Interviewer: A lysine sits on a helix of our target, near strands bearing leucine and isoleucine. The protein is a putative quinol monooxygenase from Gammaproteobacteria, with this sequence: MSEINVIATLHVVEYAKSEVKAQMKKLVTLSRAEAGCLRYDFYQIDTVGLPGIKNTGGDFTVIESWKNSNALKSHSESDHFTAFISHFSDAEMEITLQIIEKV

The binder is a nanobody, which starts as: QVQLQESGGGLVQAGGSLRLSCAASRSDGIIWSMNWYRQPPGMQRELVATIALDDDIDYADSVKGRFTISRDRARNTVYLQMNSLKPEDTGVYYCNAIFFFPRRGREGDYWGQGTQVTVSS

The predicted pose of the binder on its target:
């Protein structure tokens, strides 16, 4: 079994950004306490960027690492993840996911 | 709407080989697992092989050592290499995929139409 690495990118309407930050603090704390969570780090995406570097879009990123598929599945079913998802409407927050592998 | 498309079935003599493919359409979900089931004539559908997101693999005892499941993540495609085929391997082989959709917070369970495998004596 190999660990699962995830990049979640959040697109959030302006008026909901402060609430996303507040709710994400709870999600981060509880997710880091899960068995099998190796990493759960929340970032705000810098819209200023660097000269010559194209901004890829999005407002926030979560970088996650999980021991295995079962750990990620348990996270997806957890009360704290479900509470975070249900707190925001589809109009307020979109999430995209990438599963990534070290090469 | 996720679509699964199977191919590779057919008629083969005992001792022969076949390679099944199942391609899943692109979606905004994560594939938790891709699975092969089979339904022998007049019998219930049974699990043959599974491959999880973390590449954990399991086989039915009846096919261990003869069948190999593999995956091409870039193409969202799972394969079943079937070697040393026996008449008892005859049946309809189904692809199954379990998706998780993060914004919906739930799983989706999807099935292909099936592909016939017939192993003659």
């Amino acid at each position: 079994m190999s660990e699962i690495n995830v990049i979640a990118t959040l697109h959030v309407v302006e008026y909901a950004k402060s609430e996303v930050k507040a709710q994400m603090k709870k999600l981060v704390t509880l997710s880091r306490a899960e068995a099998g969570c190796l990493r759960y780090d929340f970032y705000q995406i810098d819209t200023v960027g660097l000269p010559g570097i194209k901004n890829t879009g999005g407002d926030f990123t979560v970088i996650e690492s999980w021991k295995n598929s079962n750990a990620l599945k348990s996270h997806s079913e957890s009360d704290h993840f479900t509470a975070f998802i249900s707190h925001f409407s589809d109009a307020e927050m979109e999430i995209t996911l990438q599963i990534i592998e070290k090469v | 709407q996720v679509q699964l498309q199977e191919s590779g079935g057919g008629l083969v003599q005992a001792g022969g080989s076949l390679r099944l493919s199942c391609a899943a359409s692109r979606s905004d979900g994560i594939i938790w697992s891709m699975n092969w089931y089979r339904q022998p004539p007049g019998m219930q559908r049974e699990l043959v092989a599974t491959i999880a997101l973390d590449d954990d693999i399991d086989y039915a005892d009846s096919v261990k050592g003869r069948f190999t499941i593999s995956r091409d993540r870039a193409r969202n495609t799972v394969y079943l290499q079937m070697n040393s085929l026996k008449p008892e391997d005859t049946g309809v082989y189904y692809c199954n995929a379990i998706f998780f959709f993060p914004r919906r917070g739930r799983e989706g369970d999807y099935w292909g139409q099936g592909t016939q495998v017939t192993v003659s004596s």

Designer: Structures and outcomes alike are computed, so every binding effect is a prediction rather than a measurement. Residues are numbered sequentially along each chain, without an antibody numbering scheme.

Interviewer: Take D54A in the binder's CDR2 loop with R103Y in CDR3. Is the effect on affinity positive, negative, or null?

Designer: Negative, by prediction. Two charged side chains give way to a methyl group and an aromatic ring. Neither this candidate nor the starting design docks reliably, so contacts cannot explain the decline.

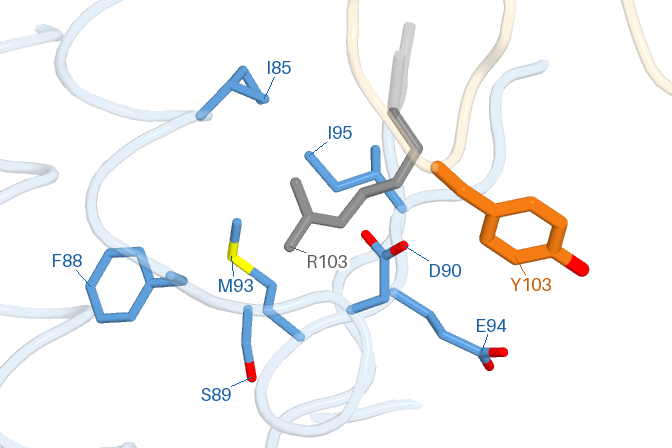
R103Y near target Ile85 and Asp90, with the old side chain gray, the new one orange and target residues blue. Throughout, dashed lines are the polar contacts of just the one model drawn; some don't hold up in repeat predictions, and the text doesn't count them.

Interviewer: Tell me whether pairing R103Y with E107Y, also in CDR3, gains or loses affinity.

Designer: It loses predicted affinity. The loop trades two charges for tyrosines and still finds no definite placement.

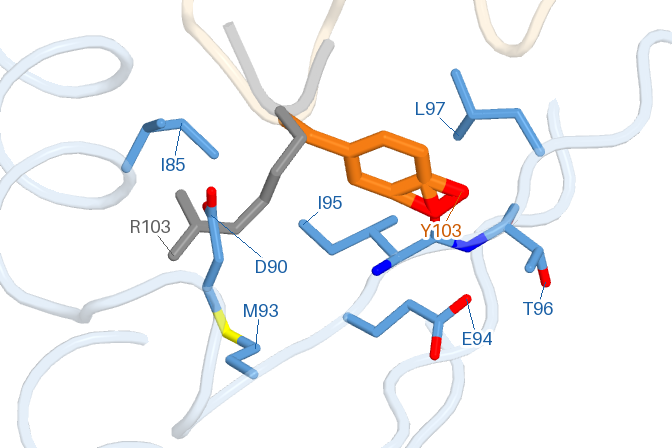
R103Y beside target Ile85, Asp90 and Ile95.

Interviewer: Would R103K alone make the binder better?

Designer: Probably not; it looks about unchanged. Lysine keeps the positive charge, and the binding position remains uncertain.

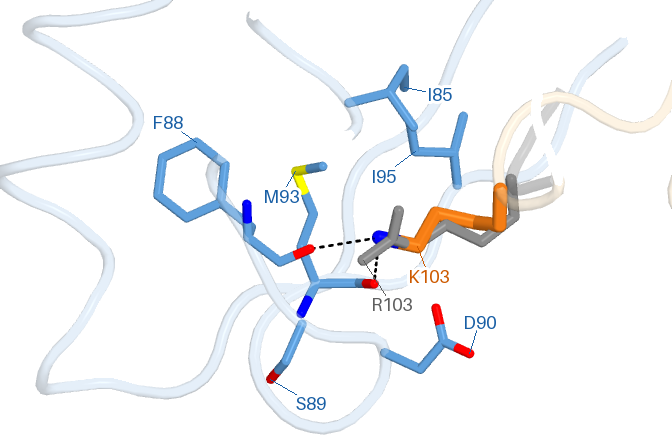
R103K with target Phe88, Ser89 and Asp90.

Interviewer: Are F100Y and E107F in CDR3 likely to make the binder stickier?

Designer: No, it is predicted to be less sticky. One ring gains a hydroxyl and another replaces an acid, with no dependable complex to interpret. The starting design remains the baseline.

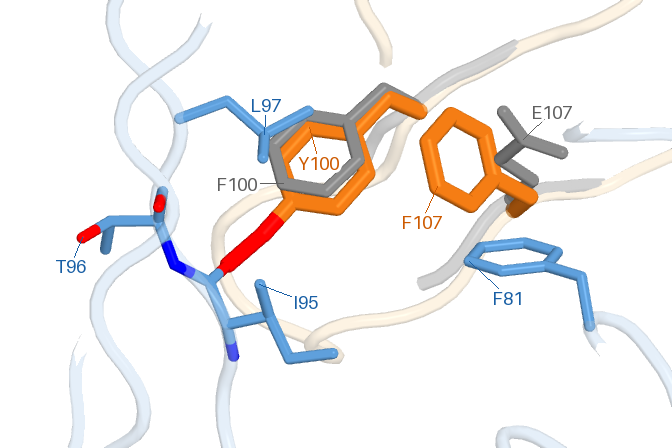
F100Y and E107F near target Phe81 and Leu97, with the old binder laid onto the new pose.

Interviewer: How does A52E in CDR2 stack up against the baseline?

Designer: Far ahead in predicted binding, and it becomes the baseline. The nanobody now adopts a defined position. Yet the new glutamate only grazes target Ser69, so its direct contacts do not explain so large a gain.

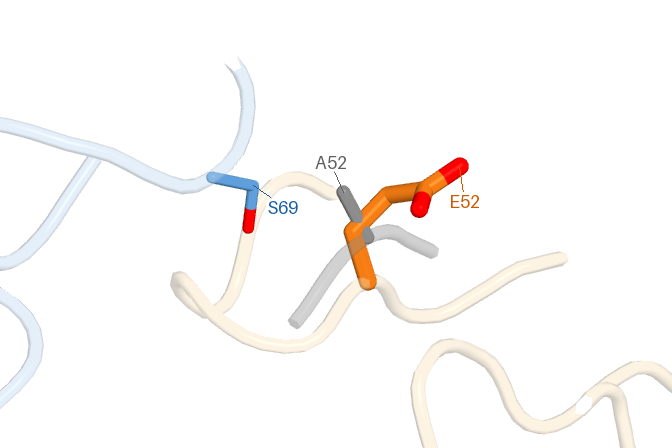
A52E beside target Ser69.

Interviewer: Might adding F100L and R103N be expected to weaken binding?

Designer: Yes, much poorer binding is expected. In the baseline, binder Phe100 rests against target Ser76 and Leu97. Binder Arg103 forms a salt bridge with target Asp90 and hydrogen bonds to the backbone of Ile85, Phe88, Ser89 and Met93. The candidate has no settled placement. Asparagine lacks arginine's reach and charge, a plausible cause, though losing the ring may also matter.

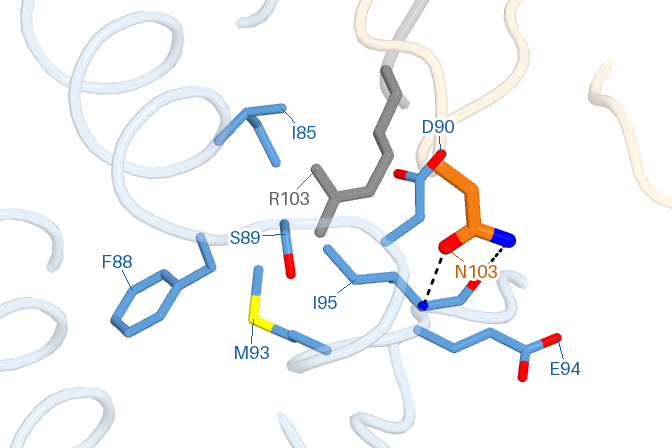
R103N among target Ile85, Phe88, Ser89, Asp90 and Met93.

Interviewer: Is the effect of W32M in CDR1, with P102V and R104S in CDR3, positive, negative, or null?

Designer: Strongly negative in the model, and the docking becomes uncertain. Binder Trp32 lies against target Leu72 and Lys73 in the baseline, binder Pro102 meets target Ile95 and Leu97, and binder Arg104 has no consistent partner. Flexible methionine may cover the helix less well than a ring, but the three effects cannot be separated.

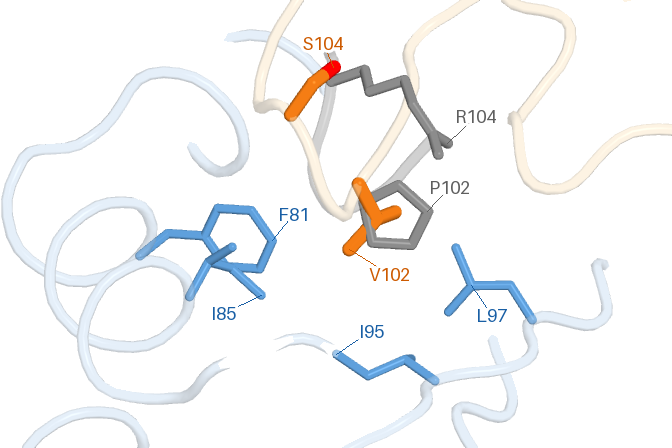
P102V and R104S with target Phe81, Ile85, Ile95 and Leu97.

Interviewer: Does I30V in CDR1 with D56F in CDR2 gain or lose affinity?

Designer: It loses a great deal of predicted affinity, along with any reliable pose. Binder Ile30 normally touches target Leu97 and Ile99, and binder Asp56 touches target Met1. Valine may fall short of the strand, or phenylalanine may fit poorly beside the target's N-terminus.

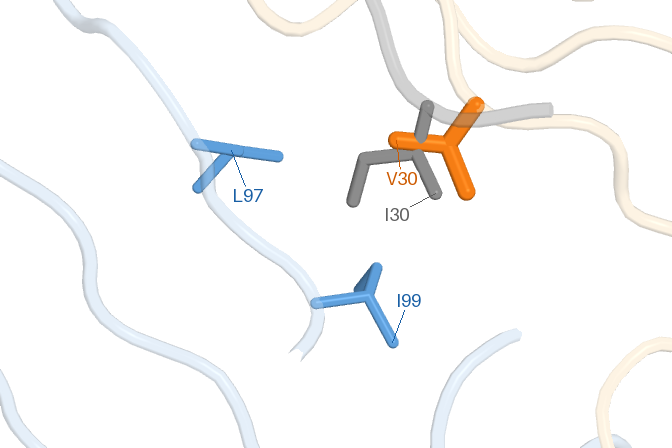
I30V beside target Leu97 and Ile99.

Interviewer: Would W32I with P102E make the binder better?

Designer: Probably not; it looks far worse, with no clear docking position. The substitutions remove the ring against target Leu72 and Lys73 and put a charge where proline meets target Ile95 and Leu97. Burying a carboxylate against hydrocarbon is generally costly, though either change could be responsible.

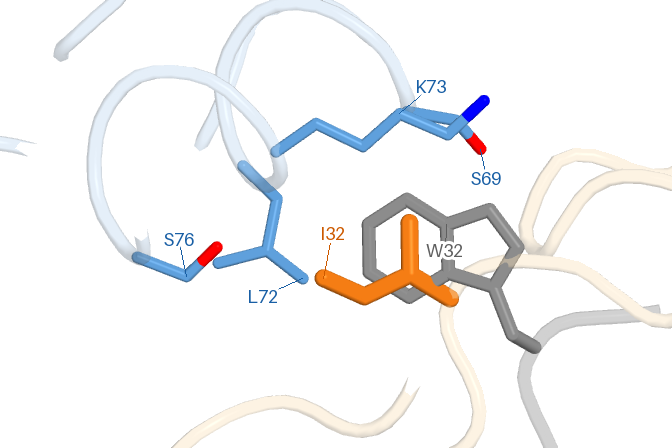
W32I near target Leu72 and Lys73.

Interviewer: Are I30V, D54N and F100N together likely to make it stickier?

Designer: No, far less sticky by prediction. In the baseline, binder Asp54 nestles among target Met1, Ile4, Asn68 and Ser69, hydrogen bonding to Ser69 and pairing backbones with Ser2. Asparagine keeps the shape but replaces an acceptor oxygen with a donor group. The other substitutions trim nonpolar surface facing target Leu97. Any of these could explain why the candidate no longer docks convincingly.

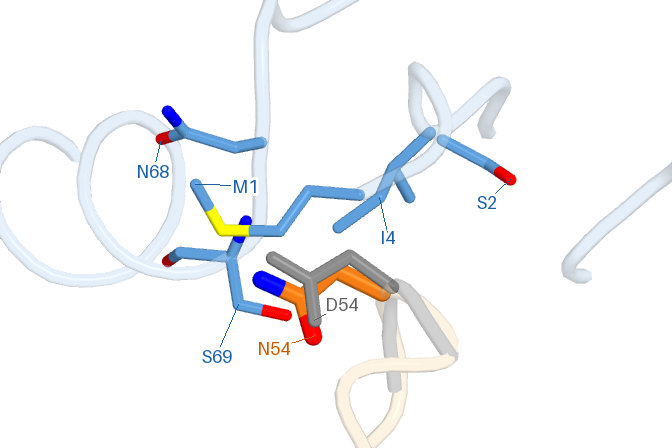
D54N near target Ser2, Asn68 and Ser69, with the variant laid onto the earlier design's pose.

Interviewer: How does I30W with D56V compare with the baseline?

Designer: Far behind in modelled binding, and its placement is unresolved. Tryptophan may be too bulky for isoleucine's spot on target Leu97 and Ile99, while valine removes the acid beside target Met1. Both candidates that make binder position 56 hydrophobic also alter position 30, so the blame stays open.

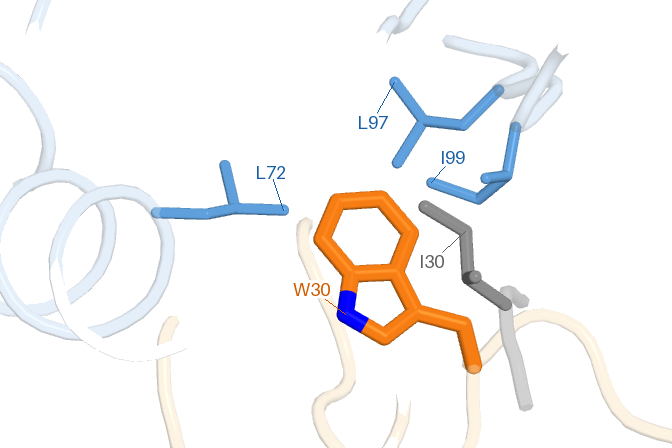
I30W with target Leu72, Leu97 and Ile99.

Interviewer: Might D56G with P102L bind more poorly?

Designer: Yes, poorer binding is expected. Leucine keeps proline's contacts with target Ile95 and Leu97 and adds Phe81, but glycine hardly reaches target Met1. Binder Glu107 gains a salt bridge to target Lys73, while binder Ile30 and Arg103 lose their packing against target Ile99 and Ile85, respectively. The losses seem to outweigh the additions.

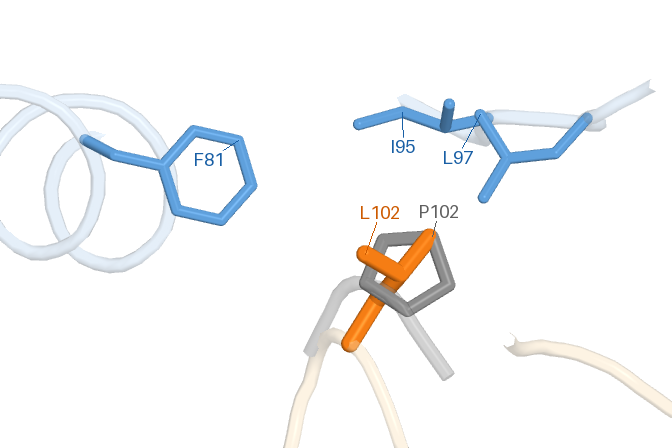
P102L beside target Phe81, Ile95 and Leu97.

Interviewer: Is the effect of I98E with P102V, both in CDR3, positive, negative, or null?

Designer: Positive for predicted affinity, and both join A52E in the baseline. Valine retains the contacts with target Ile95 and Leu97 and also reaches Ile85, suggesting that a compact branched side chain suits this hydrophobic patch. Binder position 98 has no persistent target contact before or after, although it could contribute indirectly.

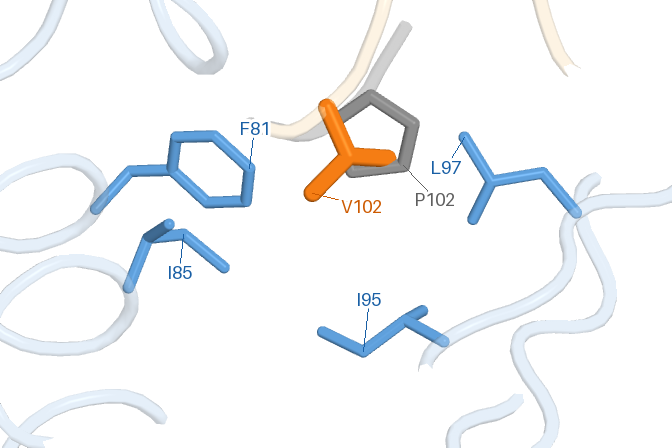
P102V among target Ile85, Ile95 and Leu97.

Interviewer: Tell me whether W32F with F100Y gains or loses affinity.

Designer: It gains predicted affinity, and both are carried forward. Binder Phe32 covers target Leu72 and Lys73 as tryptophan does. Binder Tyr100 stays against target Ser76 but exchanges Phe81 for Leu97. Target Lys73 loses its contact with binder Arg106 and forms salt bridges with binder Glu52 and Glu98. The pair may help by giving that lysine more complementary surroundings.

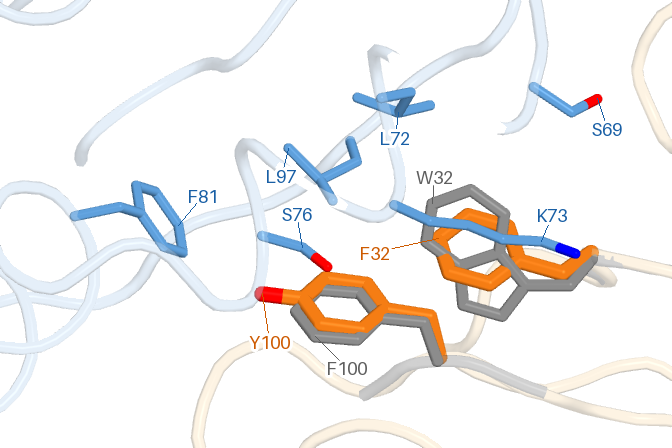
W32F and F100Y with target Leu72, Lys73, Ser76 and Leu97.

Interviewer: Would G105N in CDR3 improve the binder?

Designer: Probably not; the prediction is far worse. Glycine has no regular partner, whereas asparagine touches target Thr82. Meanwhile, binder Glu52 loses its bridge to target Lys73, and binder Leu53 leaves target Ile99. Binder Arg106 no longer sits close to that lysine's like charge, but the relief is apparently insufficient. Replacing flexible glycine may shift this version of the loop unfavorably.

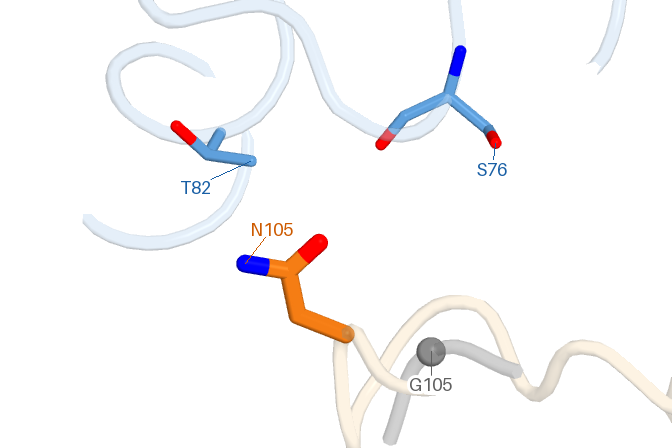
G105N near target Ser76 and Thr82.

Interviewer: Is G105N together with E107Y and G108Y likely to make the binder stickier?

Designer: Yes, it is predicted to be stickier, and all three enter the baseline. None of these CDR3 positions engages the target steadily beforehand. Now binder Asn105 hydrogen bonds to the backbone of target Ser76 and touches Phe81. Binder Tyr107 lies against target Lys73 and Ser76, hydrogen bonding to the serine, while binder Tyr108 makes no lasting contact.

Elsewhere, binder Phe32, Asp55 and Arg103 gain contacts with target Ser69, Ser2 and Ile95, respectively. Binder Glu52 loses its salt bridge, Leu53 its backbone hydrogen bond to target Ser69, and Val102 its contact with target Ile85. Since G105N alone does badly, one or both tyrosines probably compensate for it or reposition it.

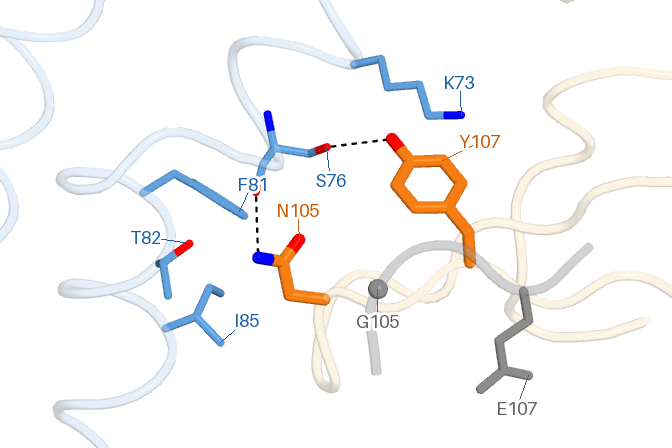
G105N and E107Y with target Lys73, Ser76 and Phe81.

Interviewer: How does the candidate with F32D, D54T and R104H stack up?

Designer: Far behind the baseline on predicted binding, with no trustworthy pose. Aspartate replaces the ring covering target Ser69, Leu72 and Lys73, and branched threonine may disturb the hydrogen bonds around target Ser2 and Ser69. Binder Arg104 has no stable contact to lose, making the other two substitutions likelier causes.

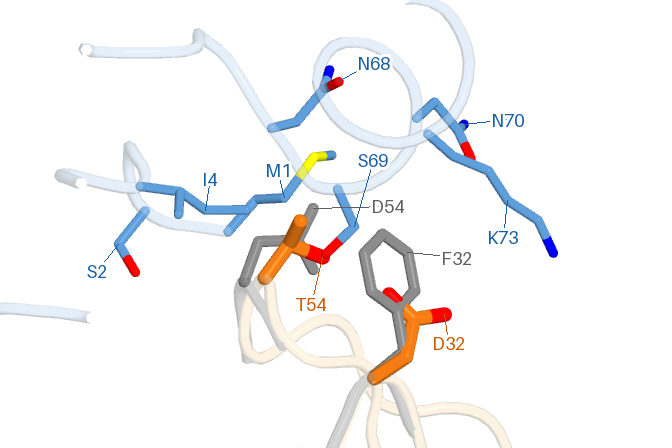
D54T and F32D near target Ser2, Ser69 and Lys73, with the variant laid onto the earlier design's pose.

Interviewer: Which design comes out best overall?

Designer: The one carrying W32F, A52E, I98E, F100Y, P102V, G105N, E107Y and G108Y. Its interface is confidently modelled, and its predicted binding is far better than the starting design's. Its sequence is: QVQLQESGGGLVQAGGSLRLSCAASRSDGIIFSMNWYRQPPGMQRELVATIELDDDIDYADSVKGRFTISRDRARNTVYLQMNSLKPEDTGVYYCNAEFYFVRRNRYYDYWGQGTQVTVSS

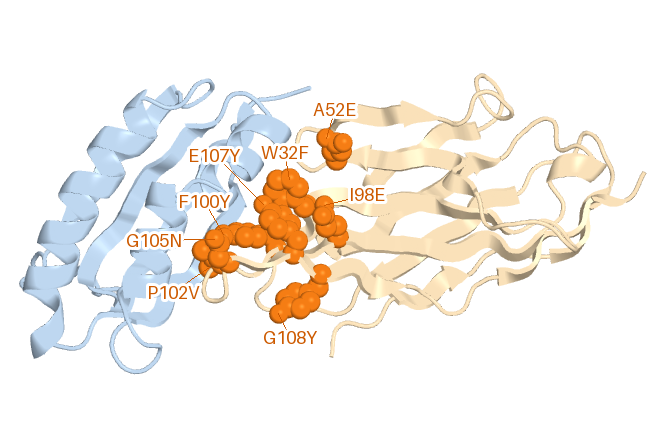
The whole final complex, with the target pale blue, the binder pale orange and side chains that differ from the start as orange spheres.

Interviewer: What does this target want from a binder?

Designer: The predictions favor moderately sized hydrophobic side chains on the target's strands, with binder Ile30, Leu53 and Val102 together covering target Ile4, Ile95, Leu97 and Ile99. Along the helix from target Ser69 to Ser76, they favor aromatic rings at binder positions 32, 100 and 107, plus an acid at 98 to pair with target Lys73. Binder Glu52 brings a large predicted gain that its contacts leave unexplained.

Polar contacts flank this packing. Binder Asp54 hydrogen bonds to target Ser2 and Ser69, with binder Asp55 and Asp56 alongside at the target's N-terminus. Binder Arg103 reaches target Asp90 and the surrounding backbone, and the binder's framework Arg73 pairs with target Glu101.

The predictions discourage removing the rings at binder positions 32 and 100, resizing Ile30, charging position 102, or replacing Asp54, Asp56 or Arg103, although those warnings come from combined substitutions. They favor Asn105 only in company with the tyrosines at 107 and 108.